Side-chain swaps in an antibody Fv against a BrnT family toxin

The target is a bacterial BrnT family toxin with the sequence: MKFVWDEHKNQINIKKHGVSFDEAKEVFDGSPLVYFDVDSSLNEDRYIAIGFSGARLLAVAFVNRDAGTTRIISARKALKSEEKRYGRGY

The starting Fv, numbered sequentially along each chain, is: VH: EVKLEESGGGLVQPGGSMKLSCVASGFTYSRPQSNWVRQSPEKGLEWVAEIPYLSDEDVTYYAESVKGRFTISSDKSKRSVYLQMNNLRAEDTGIYFCSLRIRHTRYWGQGTLVTVSS VL: QAVVTQESALTTSPGETVTLTCRSSTGPVLVPHFANWVQEKPDHLFTGLIGGTLKRSPGVPARFSGSLIGDKAALTITGAQTDDEAIYFCALKYGGRWVFGGGTKLTVL

A model of the two together, with the target as the first chain:
């Protein structure tokens, strides 16, 4: 996978959530649970990946771009409900 | 070189139990995704179970056809992955492969034959 | 339940380019379906070729490539060789589960 992002948004995300987009892309090296984000898919199809970046479980919002490129939108620690969803696999 | 070796297959009657083992070597990546996949003439390749992340938490995923009967587990210190199969049925007959995924690369063992027959 | 569909058989010749496809019953195949391509040779010798839809595994010849073409995942062999005669499976990830296709038997004459 190739990854792109807005560096200004990356810095905001680090301050707000304590997660860099460099860490977030590690989620895609594993076996994340991926689903369509109905609430955020207004102008483009957005997805959520729930997966590990090493020792912690993250929720990563992303979109698919042309040529197999993934754009990271936001990343944060997974919520309790997302941890349960990851455990169930759906 | 990543090497996987399965063992534990054989002949078993319907309703019986069997435990498969897989020993893995040749990698240093700490977060492989461990899988069991089976092959039969009737169904081709069928994914059976996965451990998506090796941690202290018991997160495991199963194909619907085996859920509640099969249990995937691992022992990190022995670099081993297991498949406990209970209440076996004729349709569980097949060659069972241990498979690891490491950063999107899928490695395969040689398989172990499981035959469920009266 | 998702179904993954592949051509049952394809025939090509040495030096030709051939493309195998992998269709999802749930809609277009996207990069996050993590399409896997696996080669089976006799007797039950499995080799992972492509993972994560696009990524060629280490040691796999460069003539093998993964892509998305239209709504499908694709495995392209550019300049087929006689030892590429094999069965090729694709697998797609749906939530925490994998679904394999029925496999494509590739004949190289």
């Amino acid at each position: 996978m190739k990854f792109v992002w807005d560096e200004h948004k990356n810095q905001i995300n680090i301050k707000k959530h304590g997660v860099s987009f460099d860490e977030a892309k590690e989620v895609f090296d594993g076996s994340p649970l991926v689903y369509f984000d109905v609430d955020s898919s207004l102008n483009e199809d957005r997805y959520i990946a729930i997966g590990f970046s090493g020792a912690r479980l993250l929720a990563v919002a992303f979109v698919n771009r042309d040529a197999g490129t993934t754009r990271i939108i936001s990343a944060r620690k997974a919520l309790k409900s997302e941890e349960k969803r990851y455990g169930r696999g759906y | 070189e990543v090497k996987l070796e399965e063992s534990g297959g054989g002949l078993v009657q319907p309703g019986g139990s069997m435990k498969l083992s897989c020993v893995a070597s040749g990698f240093t990546y700490s977060r492989p995704q461990s899988n069991w996949v089976r092959q039969s003439p009737e169904k081709g390749l069928e994914w059976v179970a996965e451990i998506p992340y090796l941690s202290d938490e018991d997160v495991t995923y199963y194909a619907e056809s085996v859920k509640g009967r099969f249990t995937i587990s691992s022992d990190k210190s022995k670099r081993s992955v297991y498949l406990q199969m209970n209440n076996l049925r004729a349709e569980d007959t097949g060659i069972y492969f241990c498979s690891l995924r490491i950063r999107h690369t899928r490695y395969w063992g040689q398989g172990t034959l499981v035959t469920v027959s009266s | 339940q998702a179904v993954v569909t592949q051509e049952s058989a394809l025939t090509t010749s040495p030096g030709e380019t051939v493309t195998l496809t992998c269709r999802s019953s749930t809609g277009p195949v996207l990069v996050p379906h993590f399409a896997n391509w696996v080669q089976e040779k006799p007797d039950h010798l499995f080799t992972g070729l492509i993972g994560g839809t696009l990524k060629r595994s280490p040691g796999v010849p460069a003539r093998f490539s993964g892509s998305l073409i239209g709504d499908k995942a694709a495995l392209t062999i550019t300049g087929a060789q006689t030892d590429d005669e094999a069965i090729y499976f694709c697998a797609l990830k749906y939530g925490g589960r994998w679904v394999f296709g029925g496999g494509t038997k590739l004949t190289v004459l």

All structures and binding effects described here are computed, and experiments would be needed to confirm them.

The first trial puts valine in place of VH Pro52, in CDR-H2, and predicted binding is, in short, much worse. The proline only grazes target Ser31 and Tyr86, yet with valine the complex cannot be modelled reliably. Such light contact does not explain the loss; the ring may instead matter by constraining the loop's backbone. The starting design remains the running best.

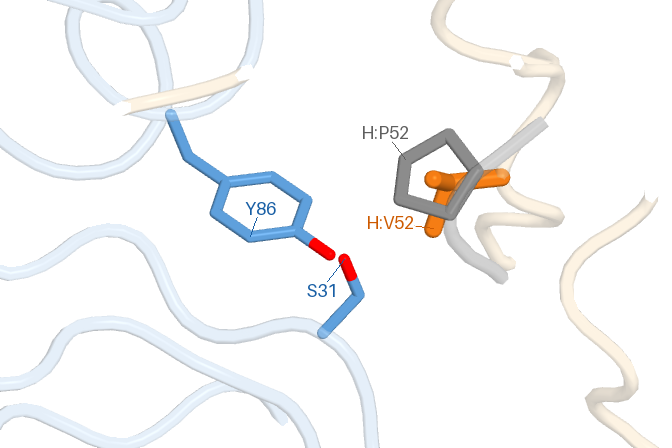
Valine (new, orange) in place of VH Pro52 (old, gray), with target Ser31 and Tyr86 in blue. Only one of the repeated predictions is pictured each time, with dashes for its possible hydrogen bonds; some don't hold up in repeat predictions, and the text doesn't count them.

Due to threonine in place of VL Gly96, in CDR-L3, the predicted interaction is undermined. The glycine forms a backbone-to-backbone hydrogen bond with target Gly89, whereas the variant has no dependable placement on the target. A close approach between two main chains may be easiest for glycine, which is small and adopts backbone angles that other residues resist.

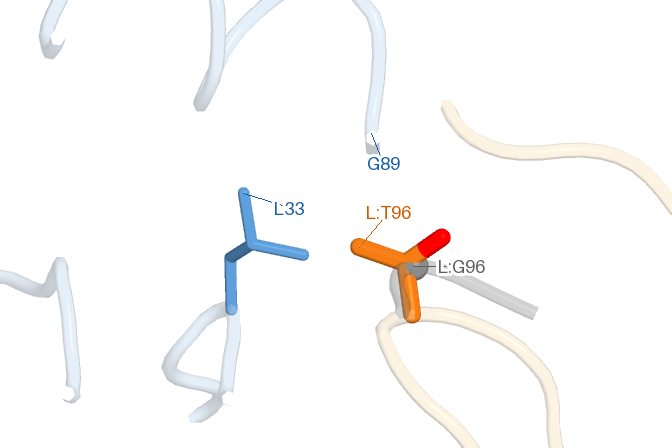
Threonine in place of VL Gly96, with target Leu33 and Gly89.

With aspartate in place of the neighbouring VL Gly95, binding is expected to be greatly reduced. This glycine lies at the edge of contact with target Pro32, Leu33 and Gly89, and the bound arrangement becomes uncertain after the swap. A carboxylate plausibly fits poorly beside these nonpolar residues, although a change in loop shape could also be responsible.

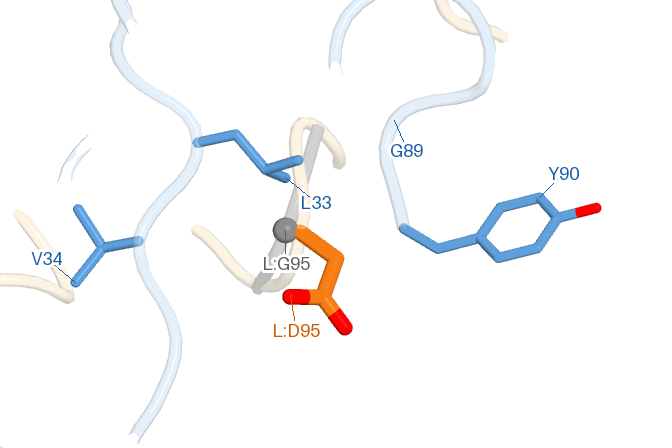
Aspartate in place of VL Gly95, overlaid on the earlier design's pose, with target Leu33, Val34, Gly89 and Tyr90.

For valine in place of VL Phe34, in CDR-L1, the prediction can be summed up as far worse. The phenylalanine rests against a hydrophobic patch formed by target Met1, Phe28, Pro32 and Val34. The variant yields no trustworthy complex, but a short, branched side chain probably cannot cover this patch as the ring does.

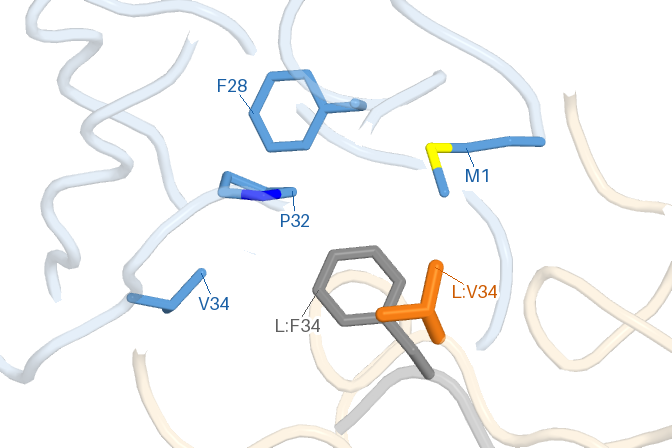
Valine in place of VL Phe34, with target Met1, Phe28, Pro32 and Val34.

As a result of leucine in place of VL Phe34, the modelled interaction is weakened. The penalty is smaller than with valine, though again no well-defined binding mode replaces the ring's contacts. Hydrophobic character alone seems insufficient here, which suggests that the patch also selects for shape.

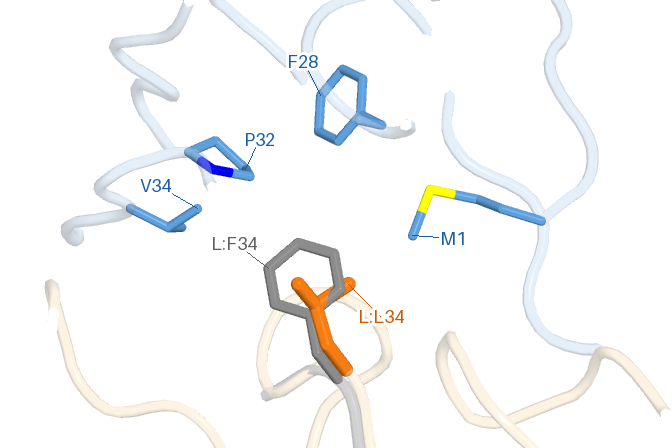
Leucine in place of VL Phe34, with target Met1, Phe28, Pro32 and Val34.

With glycine in place of VH His104, in CDR-H3, predicted binding falls steeply. The histidine hydrogen-bonds to the backbone of target Phe28, and without it the Fv cannot be positioned with confidence. Glycine removes the polar side chain and is likely to loosen the loop, and either effect could contribute. The running best is still the starting design.

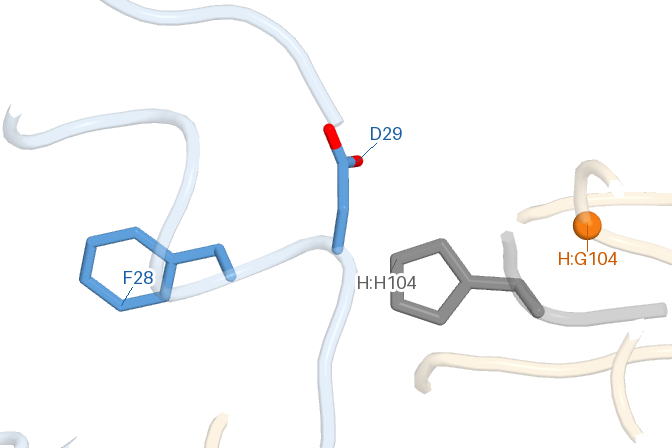
Glycine in place of VH His104, with target Phe28 and Asp29.

The predicted outcome of arginine in place of VL Lys93, in CDR-L3, is, in a word, better. The lysine lies against target Ser31 and hydrogen-bonds to the backbone of target Pro32. Arginine keeps the first contact and gives up the second, while VH Arg101 gains a hydrogen bond to target Ser31. The benefit may therefore be indirect, arising from a rearrangement of both chains around that serine. This variant becomes the running best.

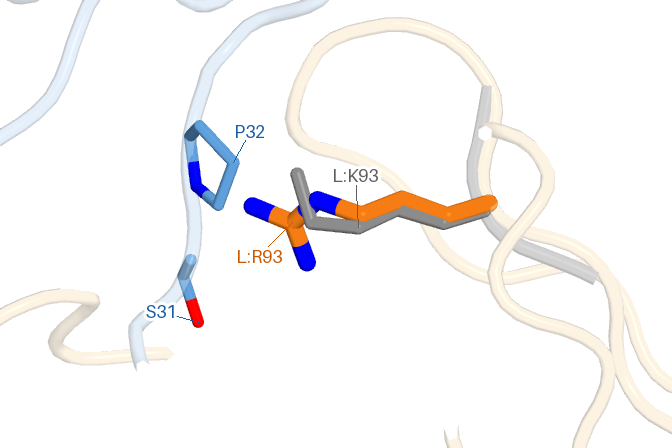
Arginine in place of VL Lys93, with target Ser31 and Pro32.

Due to phenylalanine in place of VL Pro32, in CDR-L1, the computed interaction is strongly reinforced. In the running best the proline meets target Phe62 and Asn64; phenylalanine retains both and extends to target Val34 and Tyr47. A large ring appears well suited to this mostly aromatic and aliphatic surface. The gain comes despite lost contacts between VL Leu30 and target Tyr47, VL Phe34 and target Val34, and VL Leu54 and target Gly68. The swap is carried forward alongside VL Arg93.

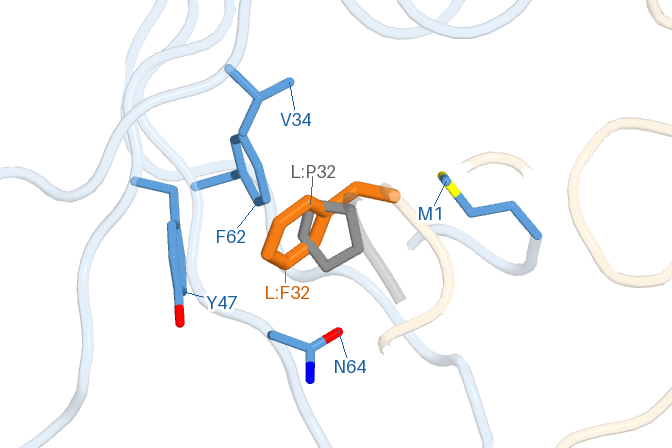
Phenylalanine in place of VL Pro32, with target Met1, Val34, Tyr47, Phe62 and Asn64.

With lysine in place of VH Tyr53, in CDR-H2, binding is predicted to be much reduced. The tyrosine lies against target Phe52 and Gly54 and hydrogen-bonds to the backbone of the latter. Lysine keeps only the contact with target Phe52. Elsewhere, VL Val31 parts from target Gly68, and VL Phe32 from target Asn64. A flexible, charged chain is probably a poor substitute for a ring that both packs and holds a polar group in position. The swap is discarded.

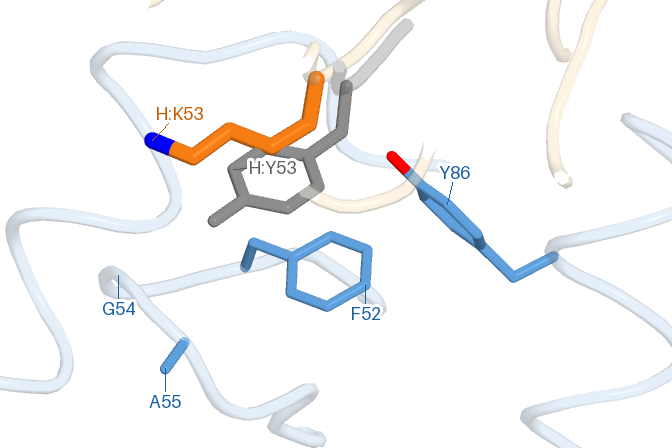
Lysine in place of VH Tyr53, with target Phe52, Gly54, Ala55 and Tyr86.

Owing to threonine in place of VL Leu30, in CDR-L1, the predicted interaction is severely undermined. The leucine only brushes target Tyr47 and Asn64, and threonine makes no lasting contact. The larger changes are in its neighbours: VL Val31 loses target Gly68, and VL Phe32 leaves target Tyr47 while picking up target Met1 and Phe28. The leucine, which is retained, may help to seat the rest of the loop.

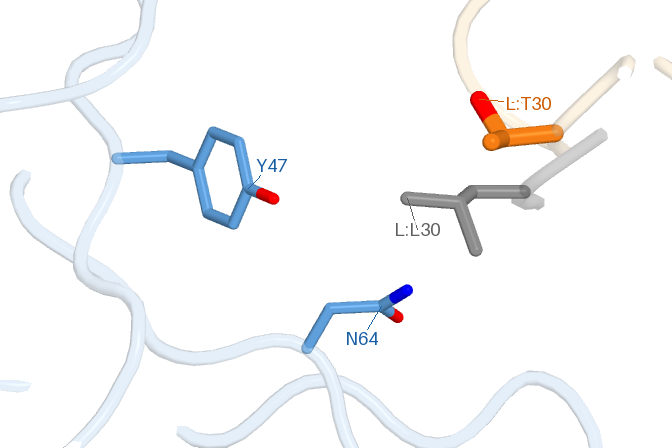
Threonine in place of VL Leu30, with target Tyr47 and Asn64.

For tryptophan in place of VL Phe34, the computed result is, in brief, far worse. In the running best the phenylalanine packs only against target Pro32, and tryptophan adds target Met1, Phe28 and Ser31. New hydrogen bonds also join VH Gln33 to the backbone of target Gly30, and VH His104 to target Ser31. However, VH Tyr53 loses its hydrogen bond to target Gly54, while VL Val31 and VL Arg93 separate from target Gly68 and Ser31, respectively. The bulkier ring may shift the Fv, gaining local contact at the expense of the wider fit. The running best is unchanged.

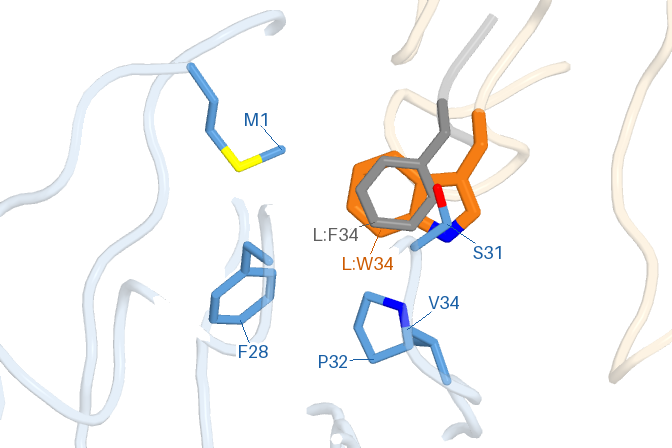
Tryptophan in place of VL Phe34, with target Met1, Phe28, Ser31, Pro32 and Val34.

With asparagine in place of VL Gly96, modelled binding drops sharply. Asparagine still touches target Gly89, but the hydrogen bond between the backbones is gone, and new contacts from VL Phe34 to target Met1 and Phe28 do not compensate. Together with the threonine trial, this suggests that a side chain here disturbs the main-chain pairing. Glycine stays.

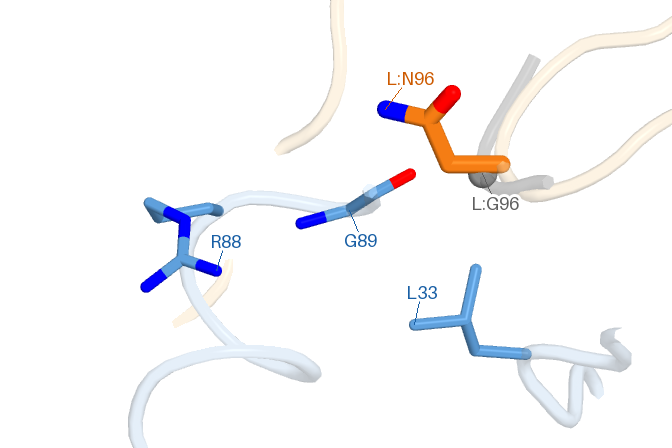
Asparagine in place of VL Gly96, with target Leu33, Arg88 and Gly89.

After a swap to serine in place of VH Val59, in CDR-H2, the predicted interaction is essentially undisturbed. Serine sits against target Tyr86 as valine does, and VL Phe34 gains contact with target Met1. The position apparently accepts a small side chain of either polarity. With no clear gain, the running best keeps valine.

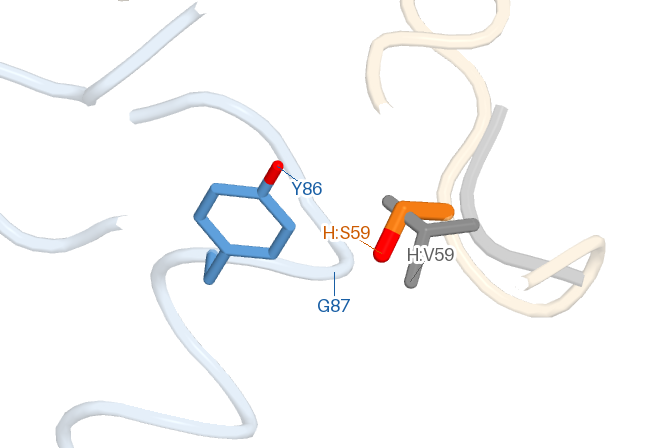
Serine in place of VH Val59, with target Tyr86 and Gly87.

The prediction for isoleucine in place of VL Phe34 is, put simply, much worse. Where phenylalanine rests on target Pro32, isoleucine gives no reliable bound structure. Three aliphatic residues and a larger aromatic one have now fallen short, so the site seems to favor both the flatness and the size of a phenyl ring.

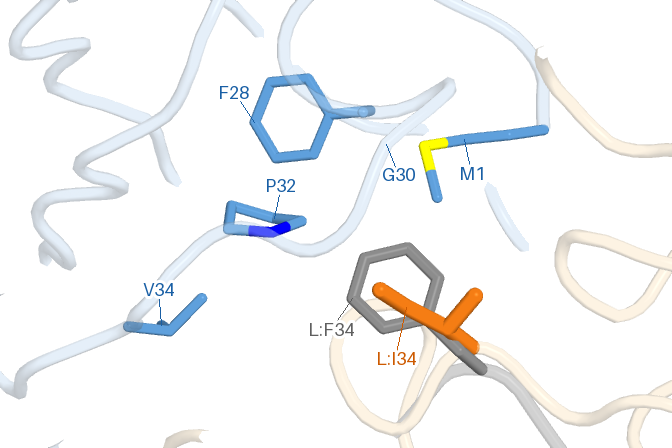
Isoleucine in place of VL Phe34, with target Met1, Phe28, Gly30, Pro32 and Val34.

With isoleucine in place of VH Ser34, in CDR-H1, binding is expected to be enhanced. Neither residue touches the target consistently, so direct contact does not explain the result. Elsewhere, VL Leu30 settles against target Asn64, and VL Phe34 against target Met1. One possibility is that the larger hydrophobic residue improves packing within the Fv and adjusts how the loops are presented. The swap joins VL Arg93 and VL Phe32 in the running best.

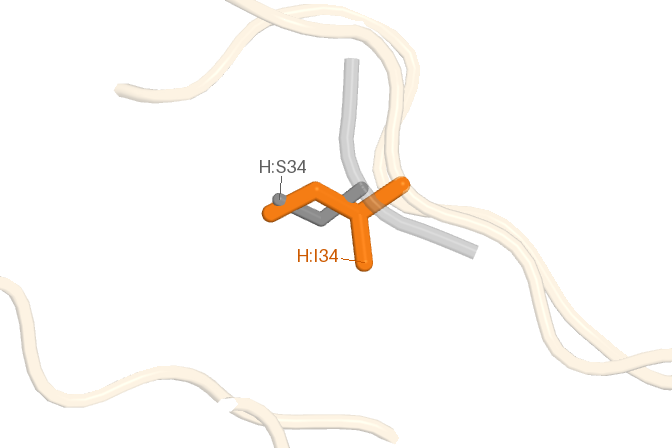
Isoleucine in place of VH Ser34, with no target residue near enough to be drawn.

Due to threonine in place of VL Leu30, now tried on the new running best, the computed interaction is weakened. The leucine's contact with target Asn64 disappears. As before, VL Val31 loses target Gly68, and VL Phe32 trades target Tyr47 for target Met1 and Phe28. VL Phe34 also loses target Met1, while VH Pro52 gains target Tyr86. The repeated shift supports a role for leucine in positioning CDR-L1, and the swap is again set aside.

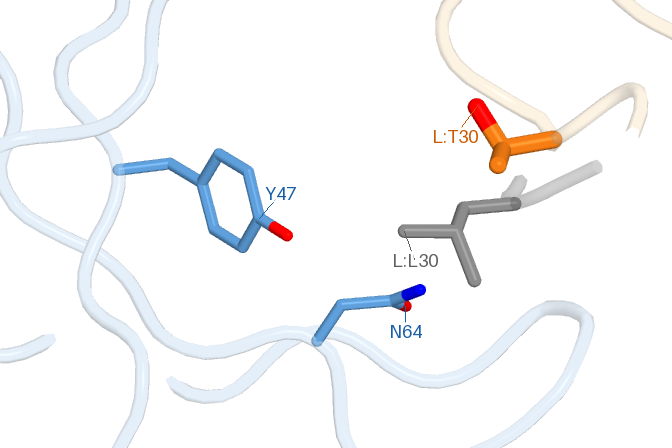
Threonine in place of VL Leu30, with target Tyr47 and Asn64.

The predicted effect of histidine in place of VH Tyr53 is, in a word, neutral. Histidine preserves both the packing against target Phe52 and the hydrogen bond to the backbone of target Gly54. Set beside the lysine trial, this suggests that what matters is an aromatic ring able to form a hydrogen bond. Tyrosine remains in the running best.

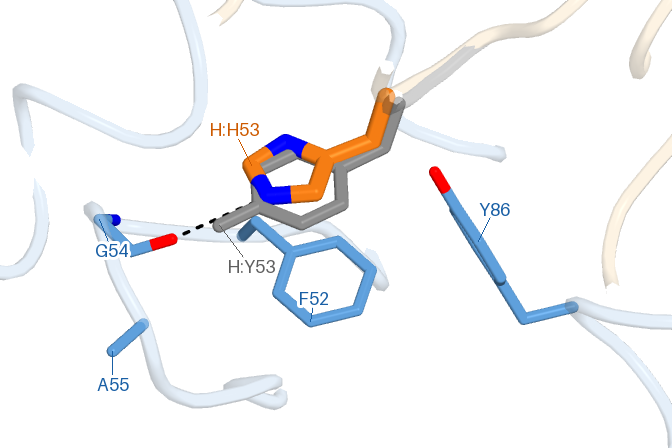
Histidine in place of VH Tyr53, with target Phe52, Gly54, Ala55 and Tyr86.

With arginine in place of VL Phe32, binding is predicted to be greatly reduced. Arginine still lies against target Tyr47 and Phe62 and adds a hydrogen bond to that tyrosine, but it lacks the ring's contacts with target Val34 and Asn64. VH Gln33 also loses target Gly30, and VL Arg93 loses target Ser31. The new bond probably cannot repay the lost packing and the cost of bringing a charge onto a largely nonpolar surface. The swap is not kept.

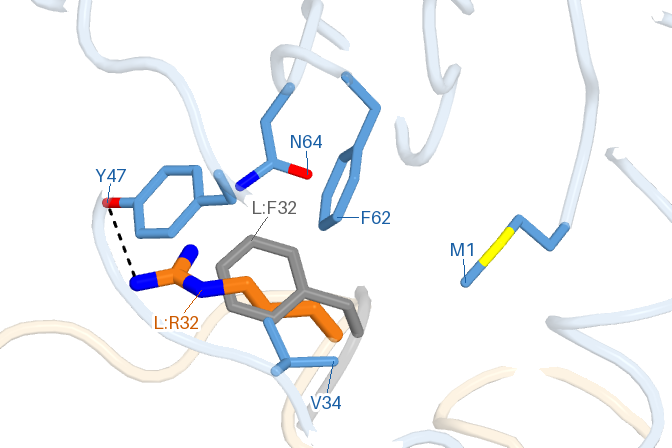
Arginine in place of VL Phe32, with target Met1, Val34, Tyr47, Phe62 and Asn64.

The best design overall carries arginine in place of VL Lys93, phenylalanine in place of VL Pro32 and isoleucine in place of VH Ser34. It is predicted to bind far better than the starting design, and its interface is modelled with confidence. Its sequence is: VH: EVKLEESGGGLVQPGGSMKLSCVASGFTYSRPQINWVRQSPEKGLEWVAEIPYLSDEDVTYYAESVKGRFTISSDKSKRSVYLQMNNLRAEDTGIYFCSLRIRHTRYWGQGTLVTVSS VL: QAVVTQESALTTSPGETVTLTCRSSTGPVLVFHFANWVQEKPDHLFTGLIGGTLKRSPGVPARFSGSLIGDKAALTITGAQTDDEAIYFCALRYGGRWVFGGGTKLTVL

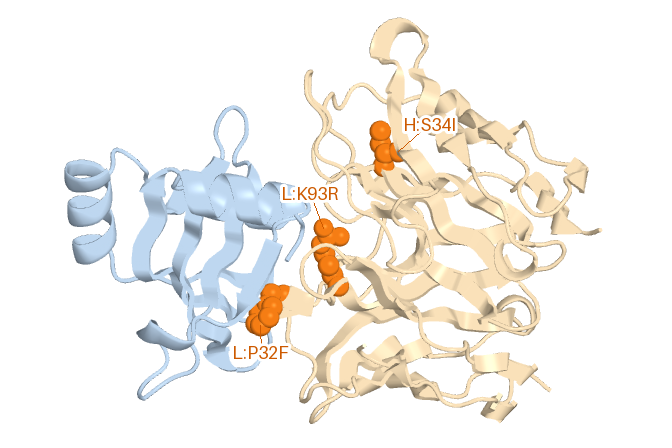
The whole final complex, with the target in pale blue, the Fv in pale orange and the side chains that differ from the start as orange spheres.

Against this target, the predictions favor two phenylalanines in CDR-L1: VL Phe32 on target Val34, Tyr47, Phe62 and Asn64, and VL Phe34 on target Met1, Phe28 and Pro32. Beside them, they prefer leucine to threonine at VL position 30. They also favor keeping hydrogen bonds to the target's backbone, from tyrosine or histidine at VH position 53 to target Gly54, from VH His104 to target Phe28, and from VL Gly96 to target Gly89. Arginine is preferred to lysine at VL position 93, next to target Ser31. VH Ile34, VH Pro52 and VL Gly95 are favored despite little or no contact, perhaps because they shape the loops, while VH position 59 accepts valine or serine.

The modelled interface also includes salt bridges from VH Arg103 to target Glu26 and Asp29, and hydrogen bonds from VH Arg31, Tyr61 and Arg101, although no trial tests those positions. The predictions argue against aliphatic residues or tryptophan at VL position 34, arginine at VL position 32, lysine at VH position 53, glycine at VH position 104, and side chains added to the CDR-L3 glycines. Extra contacts alone do not ensure better predicted binding; the size and shape of each side chain appear to matter more.